# Side-chain swaps in a minibinder against a bacterial DUF4332 protein

The starting design is a 94-residue helical minibinder that lays its first and second helices against a bacterial DUF4332 domain-containing protein. All structures here are models, and every effect on binding is a computed estimate that no experiment has checked.

Target sequence: MTVSIGKLRGMNAGLAEKLKKGGITNSDKLLDSAATPVGRKRLAADTGASERDILELANRADLARIKGVAGVFGDLLEHAGVDTVKELATRRPDNLHAKMSEVNDQQKVAGRSPTRAEVESWVAEAKRIGGRLQY

Starting design: GKKKEYKASEVMDVLNKIKKELRYEGISSDAVYPLFEKHPLEPVDKKKYEKLVKESAKKIKERFEKSDLSPEKKKLARKIIDDVLDEFEKKLKQ

Predicted starting complex, target first:
Amino acid sequence: MTVSIGKLRGMNAGLAEKLKKGGITNSDKLLDSAATPVGRKRLAADTGASERDILELANRADLARIKGVAGVFGDLLEHAGVDTVKELATRRPDNLHAKMSEVNDQQKVAGRSPTRAEVESWVAEAKRIGGRLQY
Amino acid sequence: GKKKEYKASEVMDVLNKIKKELRYEGISSDAVYPLFEKHPLEPVDKKKYEKLVKESAKKIKERFEKSDLSPEKKKLARKIIDDVLDEFEKKLKQ
């Protein structure tokens, strides 16, 4: 799944405008440019953003490839230790669902916790499409 | 006051810190991933919380030692994990 760069989770308007000027208008293009350490260093230099900020946004662009996790459920996944598709693919759905539900019960990150079926679907999709980030 | 209990999310917060600090230094964080599933969901007391965090950090360090990372990266990984543990211990004593 692809989201416009201005709507990517954690993006700010200033950085979004700089990325658009460089031709990075959506999450897939950001991920293409920022998948590698060299690419992240180049983008950081071009935009004035830190390499850490670029890495965090690249992670979110990677997760956004899974339908349903680009929004607040992505925040829950991060709290449960899942920042990327590669990480999501490694998780046992029952355990991940329970940990996301516990976080949301305590912190009210989302209006509802994801269902077990939703988490199962996300893990299966993550295994199918695979990771793209290098560190 | 009341005895403080520590939830699964608090152990996951420490593991997330280790994972992110490794990534910022260009070190693969794959060694951390299995630990997110090992902590029980039930709240635990302070002593057990400390034990779970220390055991997780030890397992992560063991996985790095068995890896094919360069000696320099293994040394840096150990330092990162130990620094996070040091901060954890300081906060736990407060």

On binder helix 1, Met12 rests against target Ala80 and Lys99, and Asn16 hydrogen bonds to the backbone of target Glu78 and His79. Binder Lys19 and Arg23 both pair with the target's acidic Asp83 and Glu87, while binder Tyr24 reaches target Arg52 and Glu56.

On helix 2, the binder's Asp30 pairs with target Lys86, Tyr33 leans on target Glu87, Phe36 covers target Gly81, and Glu37 meets target Arg91 and Arg92. Binder loop residues Lys7, His39 and Leu41 touch the target helix running from Ala98 to Gln106.

Every swap is made in the binder and compared with the parent, meaning the best design up to that point.

## Glu37Lys

Glu37Lys is strongly disfavored by the calculation. In the parent, this helix 2 glutamate forms salt bridges with target Arg91 and Arg92, hydrogen bonds to the Arg92 backbone and lies against Asn95. The lysine design has no reliable docked pose, so its contacts cannot be read. Repulsion between the new positive charge and the arginines is a likely cause.

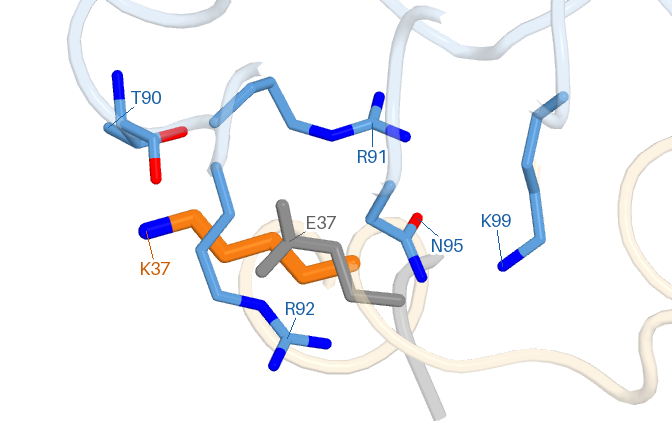
Glu37Lys overlaid on the parent's pose near target Arg91, Arg92 and Asn95, with the old side chain in gray, the new one in orange and target residues in blue. These views use one predicted model apiece and draw its polar contacts as dashes; only those that persist from model to model count as bonds in the text.

## Lys19Pro

Predicted binding is sharply reduced by Lys19Pro. The helix 1 lysine bridges to target Asp83 and Glu87 and hydrogen bonds to the backbone of Gly81. Proline holds no lasting contact, the binder shifts, and its Met12 leaves target Ala80 and Lys99. Proline also tends to distort helices, so either the lost chemistry or backbone strain could be responsible.

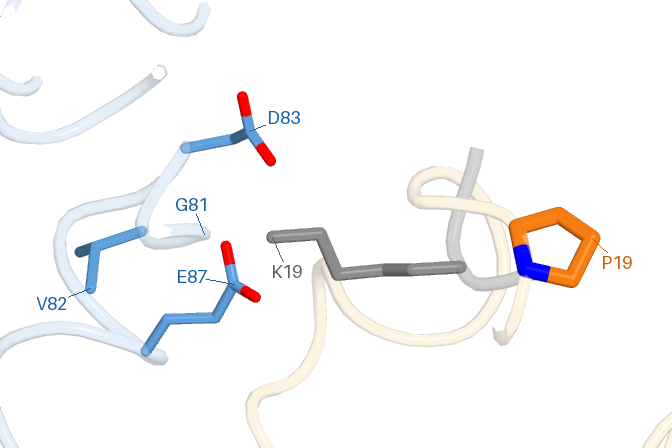
Lys19Pro beside target Gly81, Asp83 and Glu87.

## Lys19Ala

Lys19Ala scores far below the parent. Alanine suits a helix, yet it too loses the links to target Gly81, Asp83 and Glu87, and the binder again moves and gives up its Met12 packing. This suggests that losing the long, charged side chain is enough to unseat helix 1.

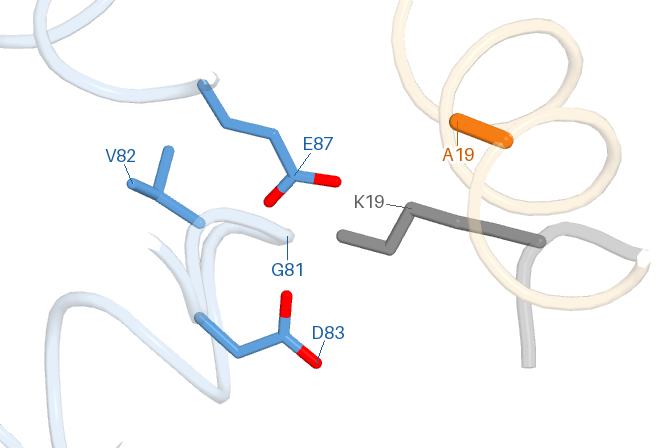
Lys19Ala with target Gly81, Asp83 and Glu87.

## Lys20Arg

Lys20Arg is predicted to weaken binding. The helix 1 lysine only grazes target Glu56 and Asp83, whereas arginine makes a salt bridge with Asp83. Binder Glu21 also pairs with target Arg52. However, binder Asn16 loses its bond to the target His79 backbone, and binder Glu37 stops packing against target Arg92 and Asn95. The new ion pairs apparently do not repay those losses.

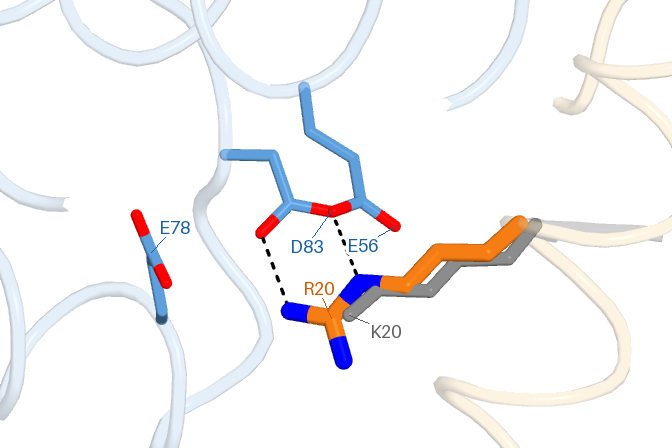
Lys20Arg near target Glu56, Glu78 and Asp83.

## Lys7Ser

The calculation heavily disfavors Lys7Ser. The lysine, in the loop before helix 1, lies against target Gln106, and serine finds no stable partner. Farther away, binder Met12 loses target Ala80, and binder Asn16 and Phe36 lose hydrogen bonds to target His79 and Lys99, respectively. The small local change does not readily explain so large a drop.

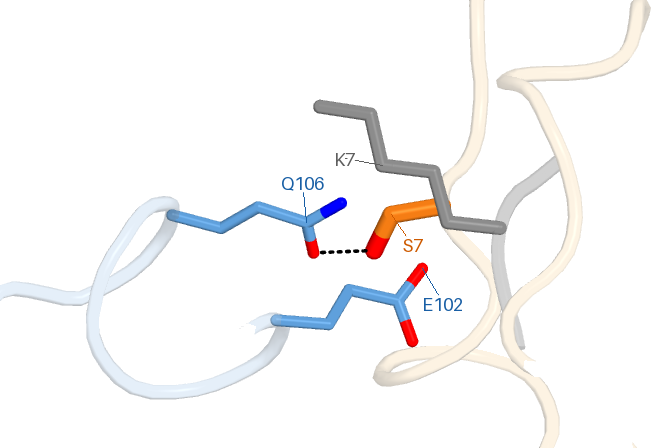
Lys7Ser next to target Glu102 and Gln106.

## Ala8Glu

With Ala8Glu, predicted binding is reduced. Near the start of helix 1, the alanine's backbone hydrogen bonds to target Glu102, a contact the glutamate does not keep. Salt bridges appear elsewhere, but binder Asn16 loses its hold on the backbone of target Glu78 and His79. A larger, acidic residue may sit poorly so near Glu102.

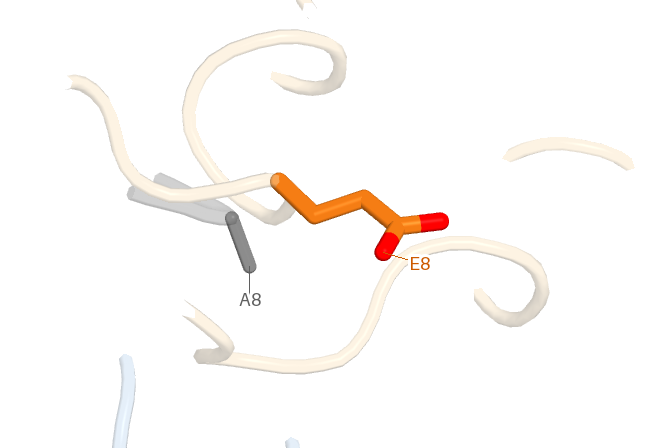
Ala8Glu with the parent binder overlaid on the new pose, where no target residue is near enough to be drawn.

## Phe36Tyr

Phe36Tyr is predicted to strengthen binding. Like phenylalanine, the helix 2 tyrosine covers target Gly81 and hydrogen bonds through its backbone to target Lys99. Glycine has no side chain, which lets a flat ring lie close. The added hydroxyl has no evident partner, but binder Ser9 gains a backbone hydrogen bond to target Glu102, so the benefit may come from subtly better seating. This design becomes the parent.

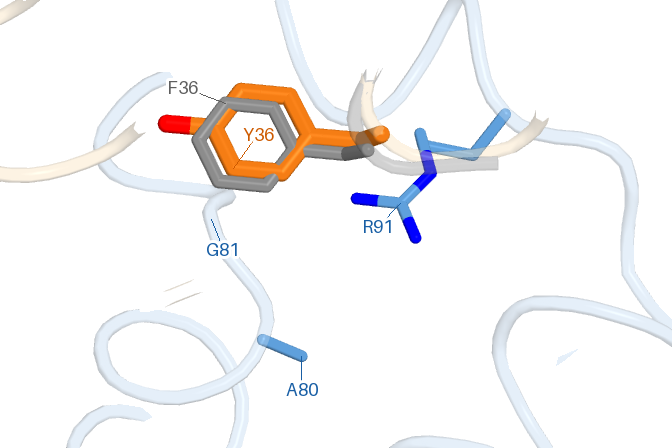
Phe36Tyr by target Ala80, Gly81 and Arg91.

## Asp30His

Asp30His scores well below the new parent. The helix 2 aspartate forms a salt bridge with target Lys86, and histidine makes no lasting contact in its place. Binder Ser9 and Asn16 also lose hydrogen bonds to target Glu102 and His79, respectively. The bulkier ring may fit badly here, although the contacts do not establish that.

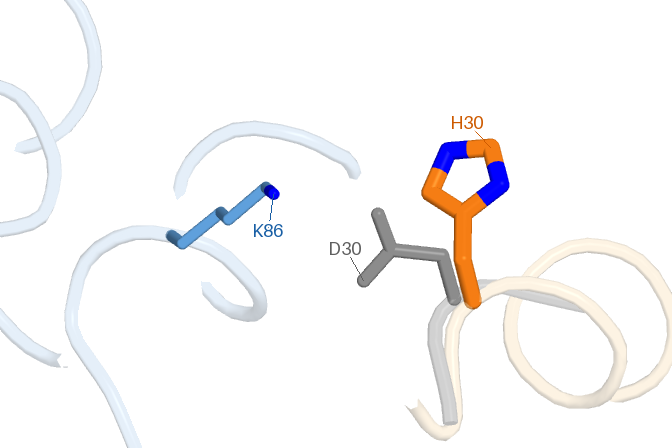
Asp30His with target Lys86.

## Lys7Ser with Tyr36 present

In this parent, Lys7Ser leaves predicted binding essentially unchanged. Here the lysine rests against target Glu102, and serine trades that for a hydrogen bond to target Gln106. The same swap was costly in the starting design, so its effect seems to depend on how the rest of the binder sits. Lys7 stays.

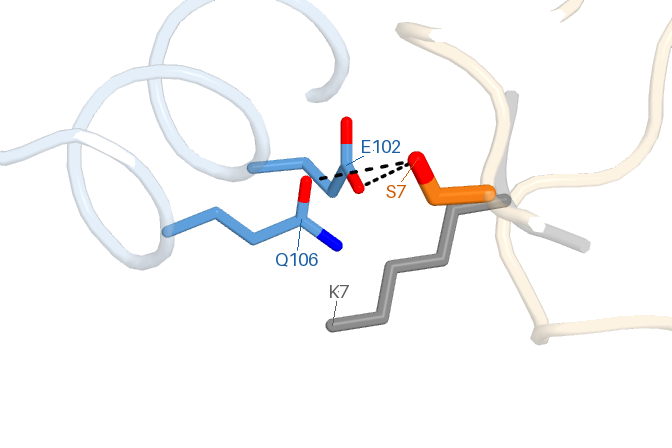
Lys7Ser in the Tyr36 background, near target Glu102 and Gln106.

## Asp30Ser

Asp30Ser scores about level with the parent. Serine gives up the salt bridge to target Lys86 and makes no replacement contact. That bridge therefore looks dispensable, and the histidine penalty more likely reflects something about histidine, perhaps its size. The parent keeps Asp30.

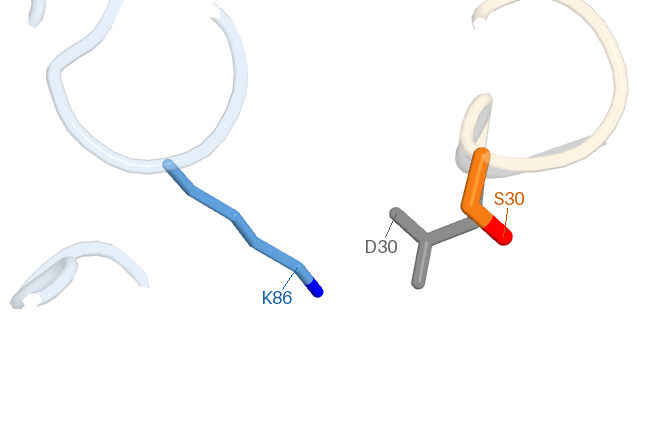
Asp30Ser alongside target Lys86.

## Lys20Ile

Lys20Ile is predicted to weaken binding substantially. The lysine just brushes target Glu56, and isoleucine has no persistent contact. Binder Tyr36 gains packing against target Arg91, but the bonds from binder Ser9 to target Glu102 and binder Asn16 to target His79 disappear. Both arginine and isoleucine disturb Asn16, so lysine's flexibility and charge may suit this acidic edge better than its sparse contacts imply.

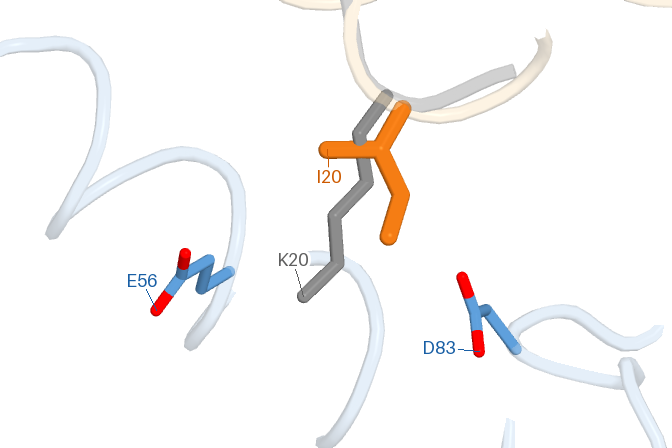
Lys20Ile near target Glu56 and Asp83.

## Tyr24Gln

The calculation disfavors Tyr24Gln. In this parent, the helix 1 tyrosine lies against target Arg52 and Leu55 and hydrogen bonds to Glu56. Glutamine keeps only the Arg52 contact, although binder Tyr33 gains a hydrogen bond to target Glu87. Tyrosine probably fits because it combines a broad packing surface with a polar tip.

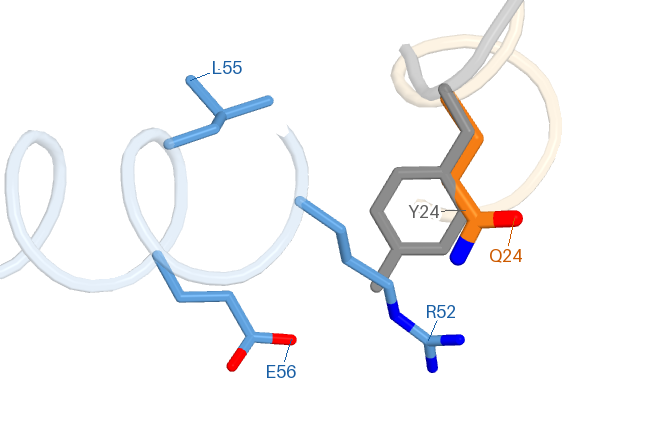
Tyr24Gln with target Arg52, Leu55 and Glu56.

## Arg23Phe

Predicted binding falls steeply with Arg23Phe. The helix 1 arginine pairs with target Asp83 and Glu87 while resting on Tyr135. Phenylalanine keeps the Tyr135 contact and adds target Leu55, but cannot form salt bridges. Binder Ser9, Asn16 and Glu37 lose hydrogen bonds as well. Extra hydrophobic packing seems a poor substitute for positive charge at this acidic patch.

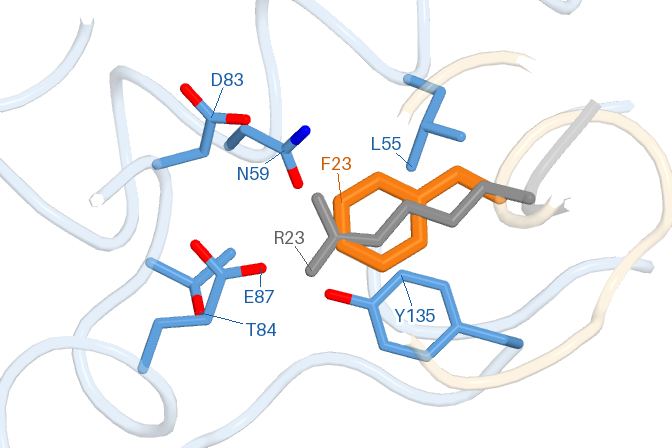
Arg23Phe among target Leu55, Asp83, Glu87 and Tyr135.

## Lys19Asn

Lys19Asn is strongly disfavored by the calculation. Asparagine hydrogen bonds to target Glu87, but the lysine's salt bridges and its bond to the target Gly81 backbone are gone. The binder shifts, with its Ser9 leaving target Glu102 and Gln106 and its Met12 leaving target Ala80. Polarity without lysine's reach and charge appears insufficient.

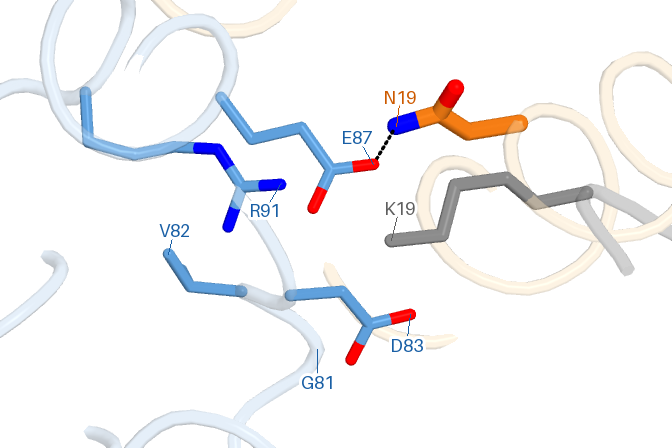
Lys19Asn near target Gly81, Asp83 and Glu87.

## Lys19Met and Leu41Met

Together, Lys19Met and Leu41Met score far below the parent. Methionine at 19 has roughly lysine's length but no charge, and keeps none of its contacts with target Gly81, Asp83 and Glu87. Methionine at 41, in the loop after helix 2, loses leucine's packing against target Ala98 and Lys99. The binder shifts, as with the other Lys19 swaps, but the penalty cannot be divided between the two changes.

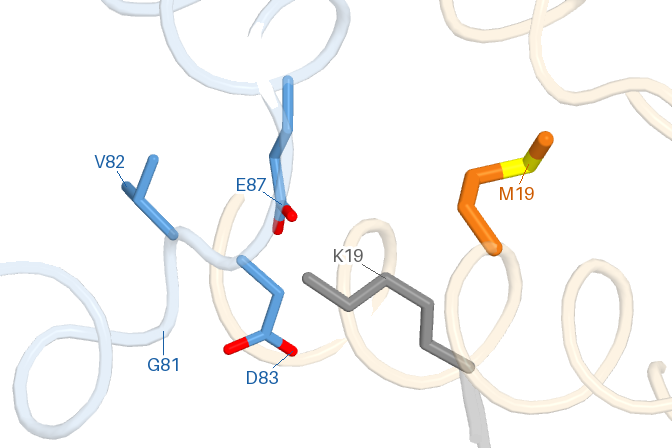
The Lys19Met swap with target Gly81, Asp83 and Glu87.

## Asp13Lys and Phe64Tyr

Predicted binding is improved by Asp13Lys combined with Phe64Tyr. On helix 1, the aspartate has no stable target contact, and lysine only skims target Gln107. On helix 3, neither ring at position 64 engages the target. Binder Tyr36 does gain packing against target Ala80. These contacts leave the improvement largely unexplained, and neither swap is tested alone. Both pass into the new parent.

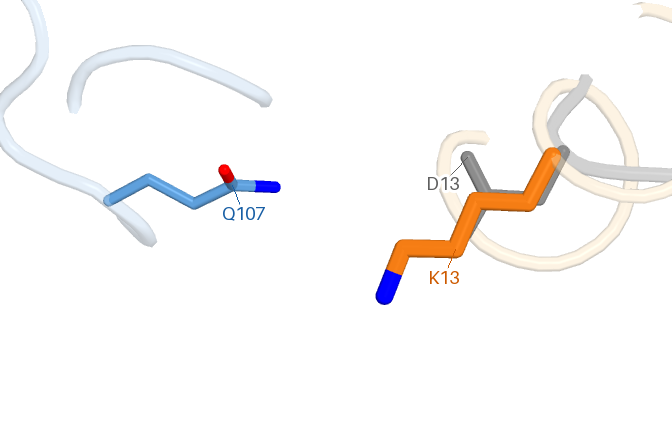
The Asp13Lys swap near target Gln107.

## His39Val

His39Val scores above the parent. In the loop after helix 2, histidine by now has only a glancing contact with target Lys99. Valine packs against that lysine and restores the backbone hydrogen bond seen in the starting design. Binder Glu37 also gains a backbone hydrogen bond to target Asn95. A compact, nonpolar side chain plausibly lets the loop settle against the hydrocarbon stem of Lys99. Val39 is carried forward.

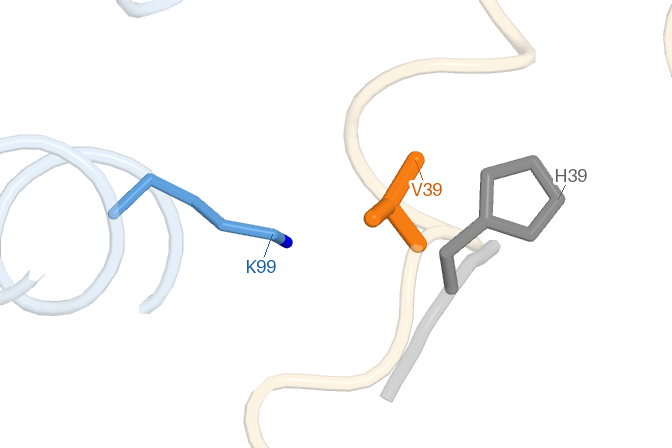
His39Val beside target Lys99.

## Ser29Pro

Predicted binding is about unchanged by Ser29Pro. The serine, in the loop before helix 2, has no regular partner, whereas proline rests against target Tyr135. Binder Arg23 gains a hydrogen bond to that tyrosine, while binder Asp30 loses its salt bridge to target Lys86. The added contacts bring no clear net gain, and Ser29 stays.

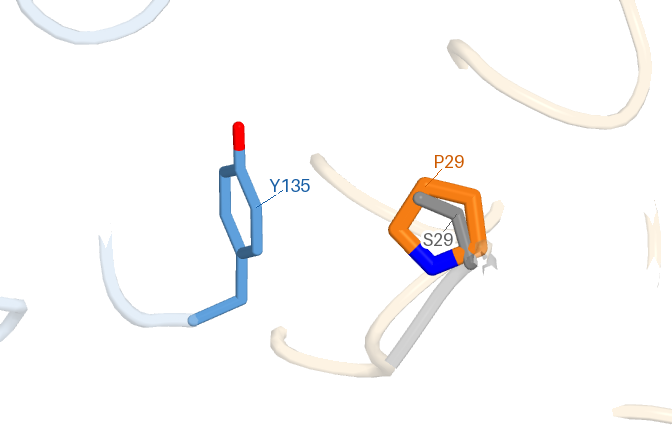
Ser29Pro next to target Tyr135.

## The best design

The best design carries Asp13Lys, Phe36Tyr, His39Val and Phe64Tyr. It scores far above the start, and its interface is modeled with confidence.

Final sequence: GKKKEYKASEVMKVLNKIKKELRYEGISSDAVYPLYEKVPLEPVDKKKYEKLVKESAKKIKERYEKSDLSPEKKKLARKIIDDVLDEFEKKLKQ

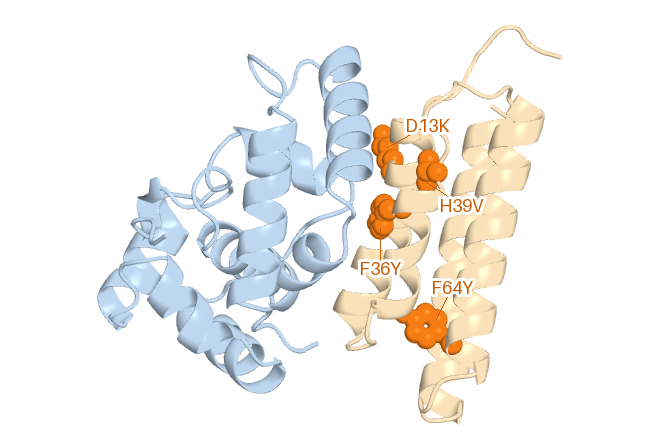
The final complex, with the target in pale blue, the binder in pale orange and side chains that differ from the start as orange spheres.

## What this target wants from a binder

Above all, the predictions favor long, positively charged side chains facing target Asp83 and Glu87. Binder Lys19 and Arg23 supply them, and every design replacing either scores far lower. Nearby, lysine is preferred at binder position 20, and tyrosine at 24 spans target Arg52, Leu55 and Glu56.

At the target's Ala80 and Gly81, the models favor close packing from binder Met12 and Tyr36, with binder Asn16 bonding to the neighboring backbone. Met12 and Asn16 are never swapped, but their contacts often erode in disfavored designs. Around target Lys99, the preferred loop has a compact Val39 and retains Leu41. Glutamate remains the choice at binder position 37, beside target Arg92 and Asn95, although its original salt bridges are absent from the final model. Lys13 and Tyr64 are supported only as a pair.

The calculations argue against lysine at binder position 37, glutamate at 8, histidine at 30 and uncharged residues at 19, 20 or 23. They are more tolerant of proline at 29, serine at 30 and, with Tyr36 present, serine at 7. Adding a salt bridge is no guarantee of better predicted binding, especially when the existing packing and backbone hydrogen bonds loosen in exchange.